User: How can a nanobody grip a surface where small nonpolar side chains and glycines lie among charged ones? The target is a nitroreductase from Actinomycetes.

Target sequence: MTKLRNSWLWLLKNTLNRLTAKLARSGHGPFCLVRHVGRKSGRVYETPIIVAAAPGGFVAELTYGENVNWYRNIVAAGGCELVVGGATHTVTGIDRYPADAGRRAFGFPAVLVLRLLRRNEFRLLRTSD

Starting nanobody: QVQLVESGGGLVQAGGSLRLSCAASGSLSRVLRMGWYRQAPGKQRELVAAIRLNGNIDYADSVKGRFTLSRDNAKNTVYLQMNSLKPEDTAVYYCNVIRGNEYWGQGTQVTVSS

Predicted structure:
């Protein structure tokens, strides 16, 4: 049961990641793309994430914490590009964001789901647009 | 669309200096990354120097202290000042800009004779 569930979740996650990246590039679906520069390689990578609009930019939830590569890369570079709805935004600042406000930024009913799942790590990606 | 035109390459004796220029057809403000790569014969293209979005500059270890990257936003131009040149600096130097898309120049040859 657990092994079959883990294998199914892995397959679903990998398939969804490929599909969500494709949809995000086209501006379809709820995902955006973070375009970030590798700390060591200097190459540009694209990672699909979900954001919510907020004053001054977009709020992102750090599902896997601060130690994921896309987040570490944008901190090291002082920003990134964010593709939202097919439009590219330049992110020039990254701020901690209060957990209550972060969950509310995603609106109803997502705010309830974020509370239930105990999602507390949010960042404001400030745009210079 | 950004077009990049390199200039300033050439033949120089070891210990000499060259200044490479990369003129862009569009604004270089708020680019994700911009700078210079080089490729020597039989080797892979490698980073030489690049400016990050926050203005911090990364240099390859082999050029630190000898090369200086700078930019002039009013002229939409990126410069690479190369001092104390060595024969191992011989390569084709490419300007690279990332802003939405990745843009490359045609490359300029730098040859350092011993």
């Amino acid at each position: 049961m657990t092994k079959l569930r883990n294998s199914w979740l892995w397959l679903l996650k990998n398939t969804l990641n490929r599909l969500t990246a494709k949809l995000a590039r086209s501006g379809h679906g709820p995902f955006c793309l973070v375009r970030h520069v590798g700390r060591k390689s200097g190459r540009v990578y694209e990672t699909p994430i979900i954001v919510a609009a907020a004053p001054g930019g977009f709020v992102a939830e750090l599902t896997y914490g601060e130690n994921v590569n896309w987040y570490r890369n944008i901190v090291a570079a002082g920003g990134c590009e964010l593709v939202v709805g097919g439009a590219t935004h330049t992110v020039t600042g990254i701020d901690r964001y209060p957990a209550d406000a972060g969950r509310r930024a995603f609106g109803f009913p997502a705010v309830l789901v974020l509370r239930l799942l105990r999602r507390n790590e949010f960042r404001l990606l400030r745009t210079s647009d | 669309q950004v077009q990049l035109v390199e200039s300033g390459g050439g033949l120089v004796q070891a210990g000499g200096s060259l200044r490479l220029s990369c003129a862009a057809s569009g604004s270089l403000s708020r680019v994700l990354r911009m700078g210079w790569y080089r490729q020597a014969p039989g080797k892979q293209r490698e980073l030489v120097a690049a400016i990050r979005l926050n203005g911090n500059i990364d240099y390859a270890d082999s050029v630190k202290g000898r090369f200086t990257l700078s930019r002039d936003n009013a002229k939409n131009t990126v410069y690479l000042q190369m001092n104390s040149l060595k024969p191992e600096d011989t390569a084709v130097y490419y300007c690279n800009v990332i802003r939405g898309n990745e843009y490359w120049g045609q490359g300029t040859q730098v040859t350092v004779s011993s």

Reply: It has to cover nonpolar patches while giving any polar group it buries a new partner, here across strands, loops and the end of a helix. All the structures and binding effects I describe are computed, not measured. Numbering runs sequentially along each chain, without an antibody scheme. Mutations are always in the binder, and each mutant is compared with the template, the best design so far.

User: What happens with L32I in CDR1, R33H beside it and L53R in CDR2?

Reply: This mutant is predicted to bind far worse, with no reliable pose. In the template, L32 lies against target R35, V37, V44, C80 and E81, R33 hydrogen-bonds to the target's G42 backbone, and L53 covers target G79 and T90. With all three changed, blame cannot be assigned.

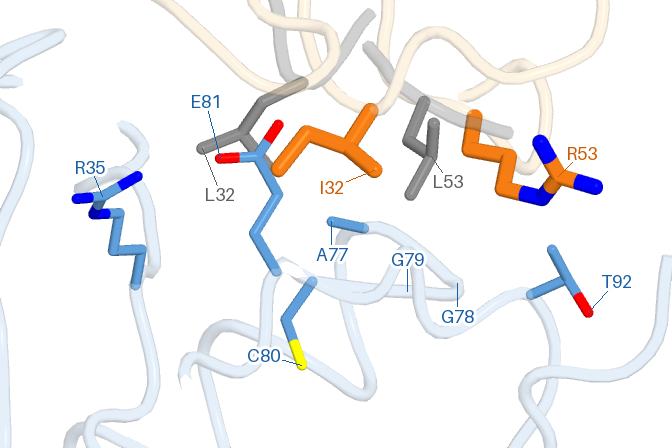
L32I and L53R near target R35, G79, C80 and E81, with old side chains gray, new ones orange and target residues blue. Dashes in these pictures mark polar contacts in a single prediction; the description keeps to bonds found in a majority of the models.

User: How about V31A in CDR1, with R52T and I57T in CDR2?

Reply: They are expected to hurt badly, and the complex becomes uncertain. Only R52 has a steady contact in the template, against target A77. Threonine may be too short to replace it, though the other mutations could affect loop shape.

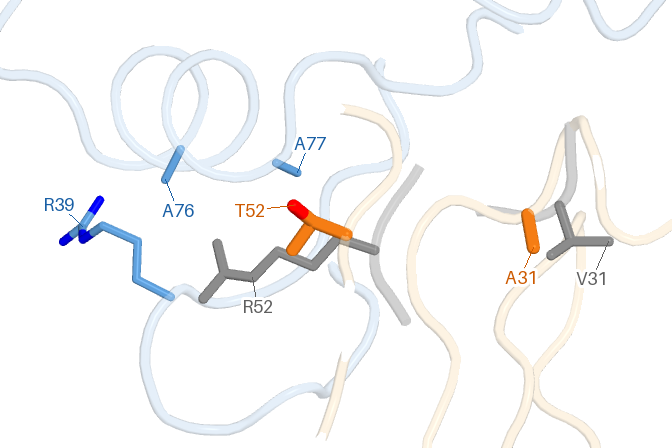
R52T and V31A, with target R39, A76 and A77.

User: And L53P alone?

Reply: Predicted binding is far worse, and no dependable pose emerges. Leucine rests on target G79 and T90. Proline shortens that reach, removes a backbone NH and constrains the loop, any of which could be responsible.

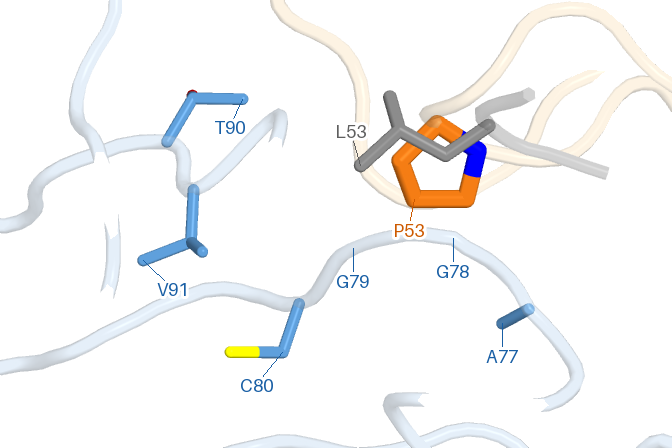
L53P near target G79, C80 and T90.

User: What about L53S, with I98L and G100S in CDR3?

Reply: That combination is expected to hurt greatly, leaving the placement unresolved. Serine offers little of L53's nonpolar surface. The mutant also reshapes I98, which meets target V44, and adds a side chain at G100, whose backbone hydrogen-bonds to target R35 and E81.

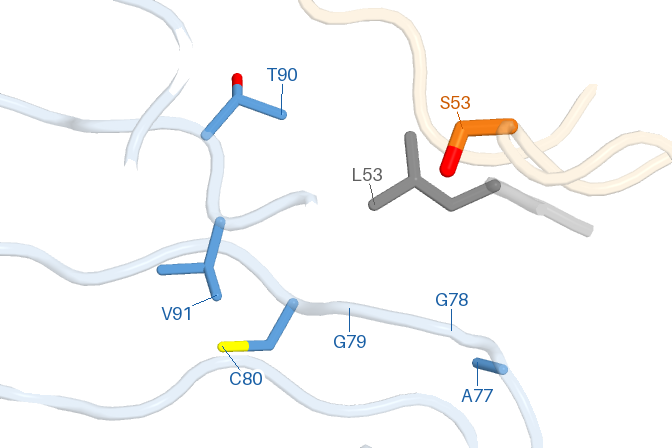
L53S laid onto the earlier design's pose, near target G79 and T90.

User: Suppose the mutations stay largely hydrophobic: L32Y, L53V and I98F.

Reply: Again the mutant is predicted to bind far worse, without a settled pose. Rings replace the aliphatic side chains facing target V37 and V44, while valine shortens the one over target G79. I infer that shape matters as well as hydrophobicity.

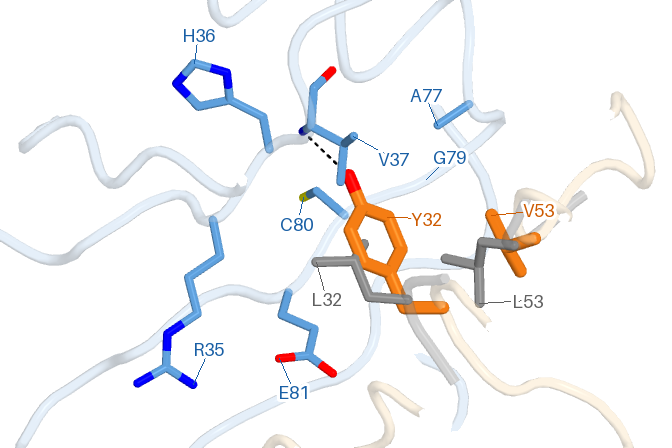
L32Y and L53V, with target R35, V37, G79 and C80.

User: What do S29T in CDR1, R52L and G100N do?

Reply: Together they are expected to hurt severely, and the modelled arrangement is unreliable. S29 has no regular partner. Leucine gives up R52's polar tip near target A77, and asparagine might crowd the backbone bonds to target R35 and E81.

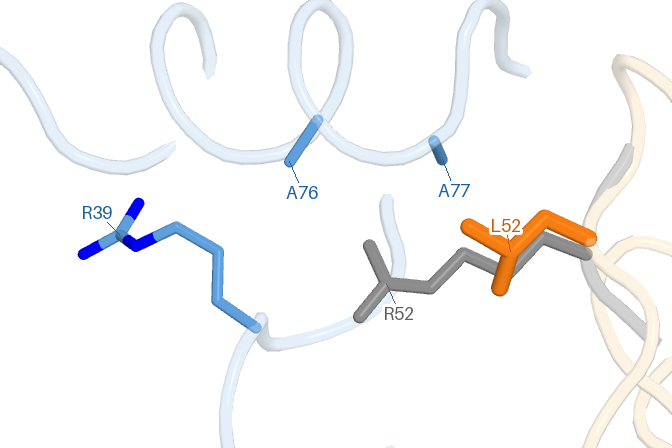
R52L beside target R39, A76 and A77.

User: And D58N in CDR2?

Reply: This one is predicted to bind better and becomes the template. Aspartate has no steady target contact, whereas asparagine grazes the target loop at R39, K40 and G42. Its neutral amide can donate hydrogen bonds, which may suit exposed backbone carbonyls better than a negative charge does.

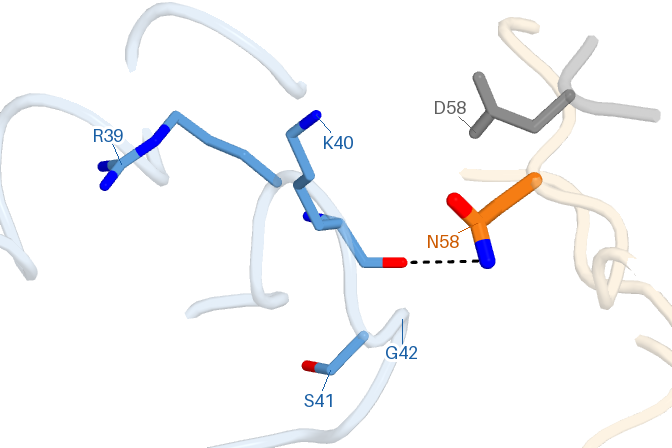
D58N beside target R39, K40, S41 and G42.

User: On that template, what does R52W do?

Reply: It is expected to hurt a great deal, with no trustworthy pose. R52 now lies along target V37 and A77 and hydrogen-bonds to the target's R39 backbone. A broad, rigid indole probably fits that space poorly.

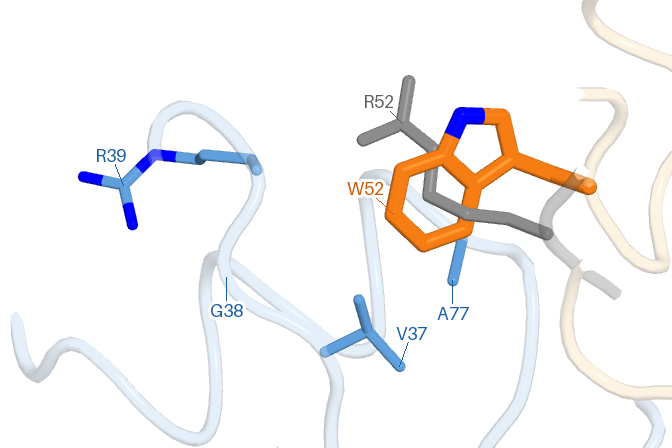
R52W among target V37, G38, R39 and A77.

User: How do R30P in CDR1, L32M and L53K fare?

Reply: Far worse binding is predicted, and the binder finds no clear position. Proline removes the arginine that bonds to the target's S128 backbone. Methionine makes the contact with target V37 and C80 more flexible, and lysine brings charge toward target G79. Their effects cannot be separated.

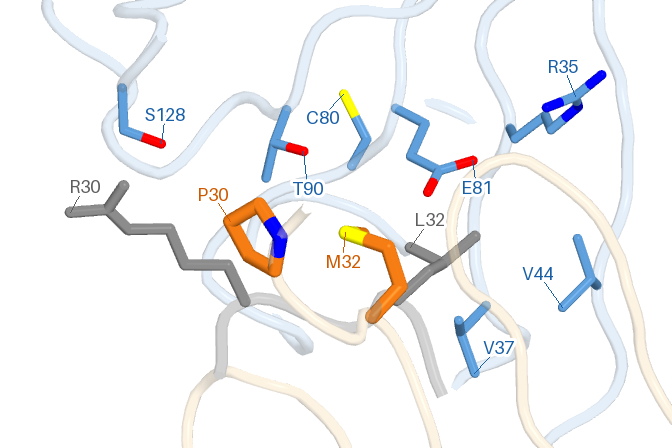
L32M and R30P laid onto the earlier design's pose, with target V37, C80 and S128.

User: What about R33W, N54Y in CDR2 and R99N in CDR3?

Reply: These are expected to hurt heavily, with no convincing pose. R33 bonds to the target's G42 backbone, and N54 to the backbone of target A76 and A77, while R99 only brushes target E81. Large rings may be unable to reproduce those close polar fits.

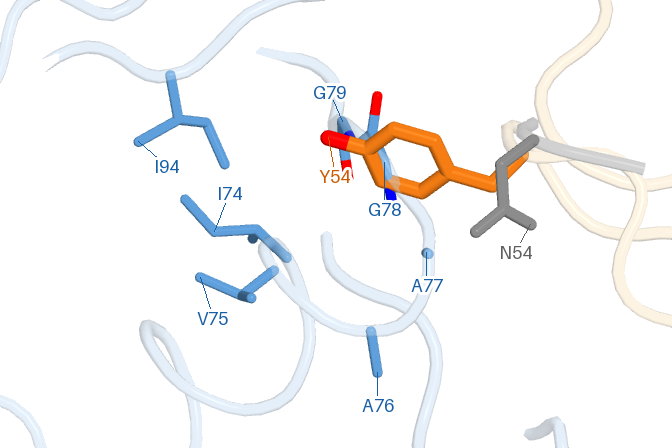
N54Y laid onto the earlier design's pose, near target A76, A77 and G78.

User: And R33Q, R52P and I98V?

Reply: Predicted binding is about the same, so the template stays. Q33 keeps the bond to target G42, and V98 still meets target V44. P52 retains target A77 but loses V37 and R39, and binder L32 leaves target V44. New bonds, from binder Y37 to target G42 and binder L53 to target A77, may compensate. Arginine at 52 is thus replaceable in this combination.

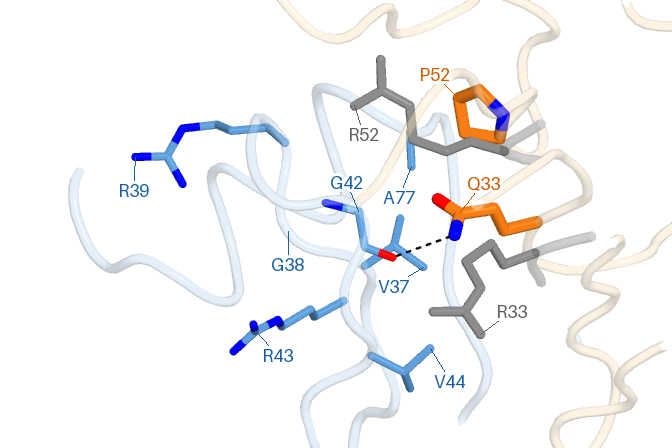
R33Q and R52P, with target V37, R39, G42 and A77.

User: What does R52Q do by itself?

Reply: It is predicted to bind worse. Glutamine touches target A77 and bonds to its backbone, but gives up target V37 and the bond to R39. Arginine's longer reach seems useful for linking those two parts of the site.

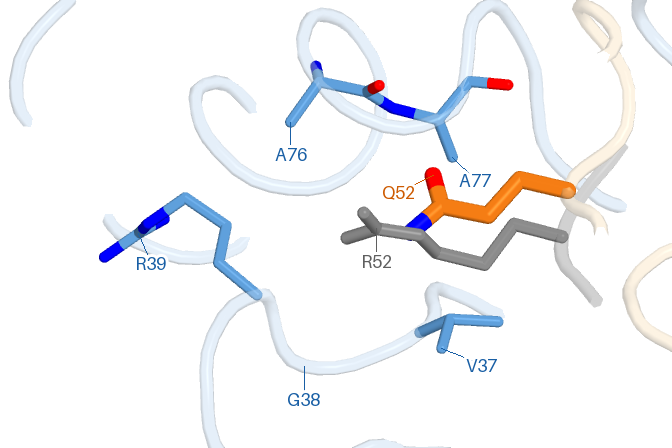
R52Q near target V37, R39 and A77.

User: Then how about R52K, with R99I and G100D?

Reply: The set is expected to hurt sharply, and the pose is left in doubt. Lysine keeps the charge but lacks the guanidinium that bonds to the target's R39 backbone. Isoleucine removes a positive charge near target E81 while aspartate adds a negative one, so repulsion could also contribute.

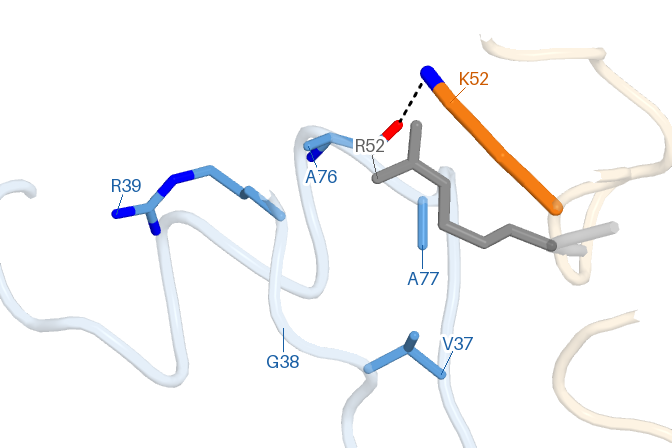
R52K near target V37, G38, R39 and A77.

User: What happens with S29K, R30L and R99K?

Reply: They are expected to help, and all three enter the template. K29 has no steady contact, and K99 skims target E81 as arginine did. L30 trades the bond to target S128 for light contact with T90, T92 and S128, while binder L53 gains packing on target T90. That packing may help, but these modest shifts do not clearly explain the gain.

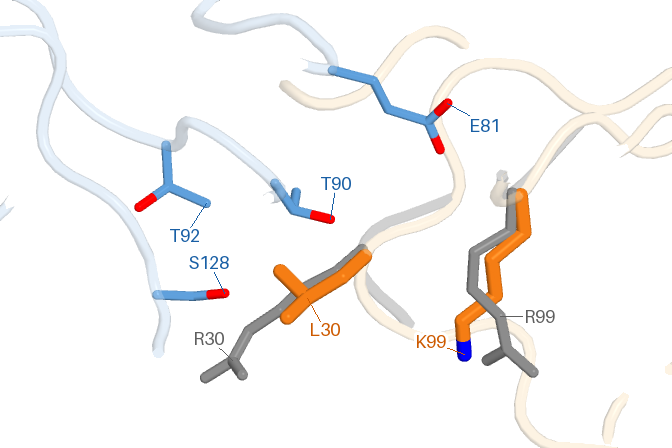
R30L and R99K, with target E81, T90, T92 and S128.

User: And R33Q alone on this template?

Reply: No real change in binding is predicted, so it is not kept. Glutamine preserves the target V37 contact and G42 bond but loses V44. In the binder's framework, Y37 gains bonds to the backbone of target S41 and G42, and L47 shifts from target G42 to S41. Binder L32 loses target R35 and V44, so the exchanges appear to cancel.

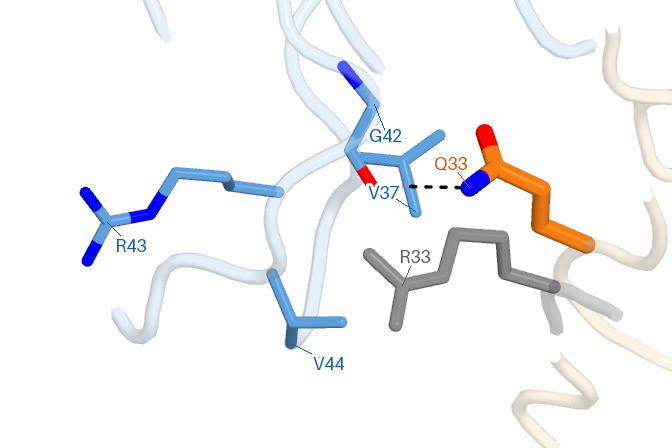
R33Q beside target V37, G42, R43 and V44.

User: What if R33Q comes with V31A and I98V?

Reply: That mutant is predicted to bind better and becomes the template. Q33 and binder Y37 make the bonds just described, and binder L32 loses target R35, V44 and E81. A31, like the valine, has no steady contact, and V98 keeps target V44. Since R33Q alone is neutral, the gain seems to need one or both smaller side chains, though the contacts do not show why.

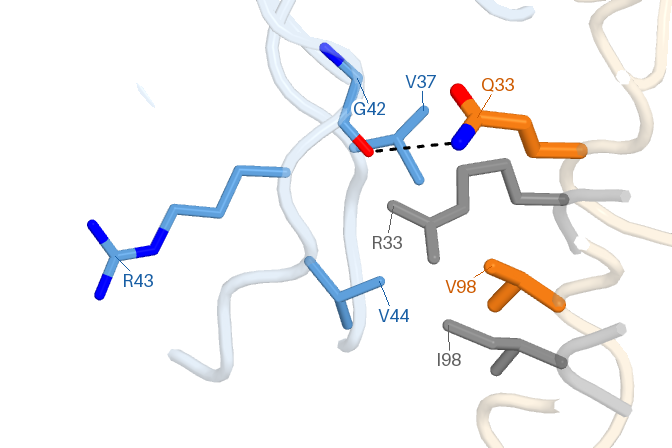
R33Q and I98V, with target V37, G42 and V44.

User: How about L30W, with G100K and E102R in CDR3?

Reply: They are expected to hurt substantially, although a pose persists. W30 packs against target T92 and S128. K100 keeps the backbone bonds to target R35 and E81 and reaches T88, and R102 touches target V44 as glutamate did. Binder Y37 loses its bond to target S41. That hardly explains so large a drop; added positive charge near the target's arginines may contribute.

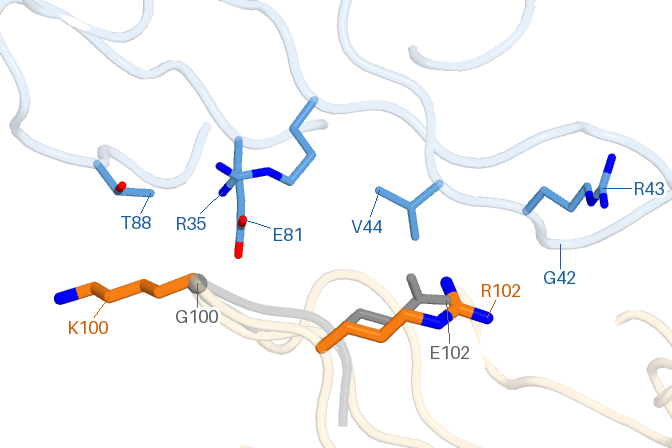
G100K and E102R, with target R35, V44, E81 and T88.

User: Which design comes out best overall?

Reply: The template carrying S29K, R30L, V31A, R33Q, D58N, I98V and R99K. It is predicted to bind far better than the starting nanobody, with a confidently modelled interface.

Final sequence: QVQLVESGGGLVQAGGSLRLSCAASGSLKLALQMGWYRQAPGKQRELVAAIRLNGNINYADSVKGRFTLSRDNAKNTVYLQMNSLKPEDTAVYYCNVVKGNEYWGQGTQVTVSS

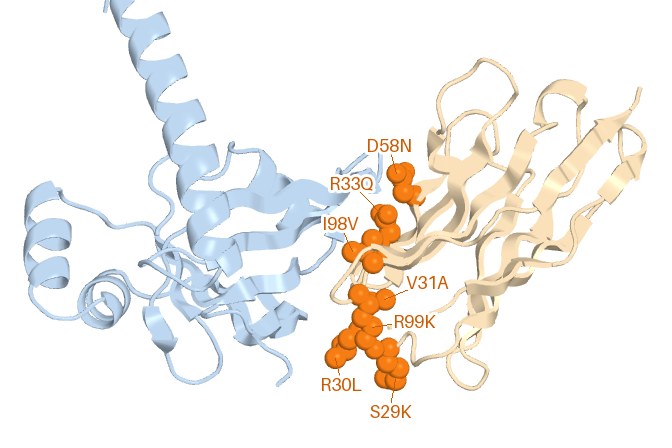
The whole final complex, with the target pale blue, the binder pale orange and side chains that differ from the start as orange spheres.

User: So what does this target want from a binder?

Reply: The predictions favor hydrogen bonds to its exposed backbone, supported by modest aliphatic packing. Along the target's G38 to G42 stretch, binder R52 bonds to G38 and R39, N58 to R39 and K40, and Q33 to G42, while Y37 bonds to S41 and G42. Binder N54 and the L53 backbone hold the helix end at target A77. These positions suit polar partners, with an amide preferred over an acid at 58 and either glutamine or arginine workable at 33.

For packing, the predictions favor leucine at binder 32 over target V37 and C80, leucine at 53 over target G79, and valine or isoleucine at 98 against target V44. Binder G100 bonds through its backbone to target R35 and E81.

They argue against proline at 53 and against tryptophan or glutamine at 52. Aromatic replacements at 30, 32, 33, 54 and 98, and side chains at 100, also warrant caution, though those appear only in mutants with several changes.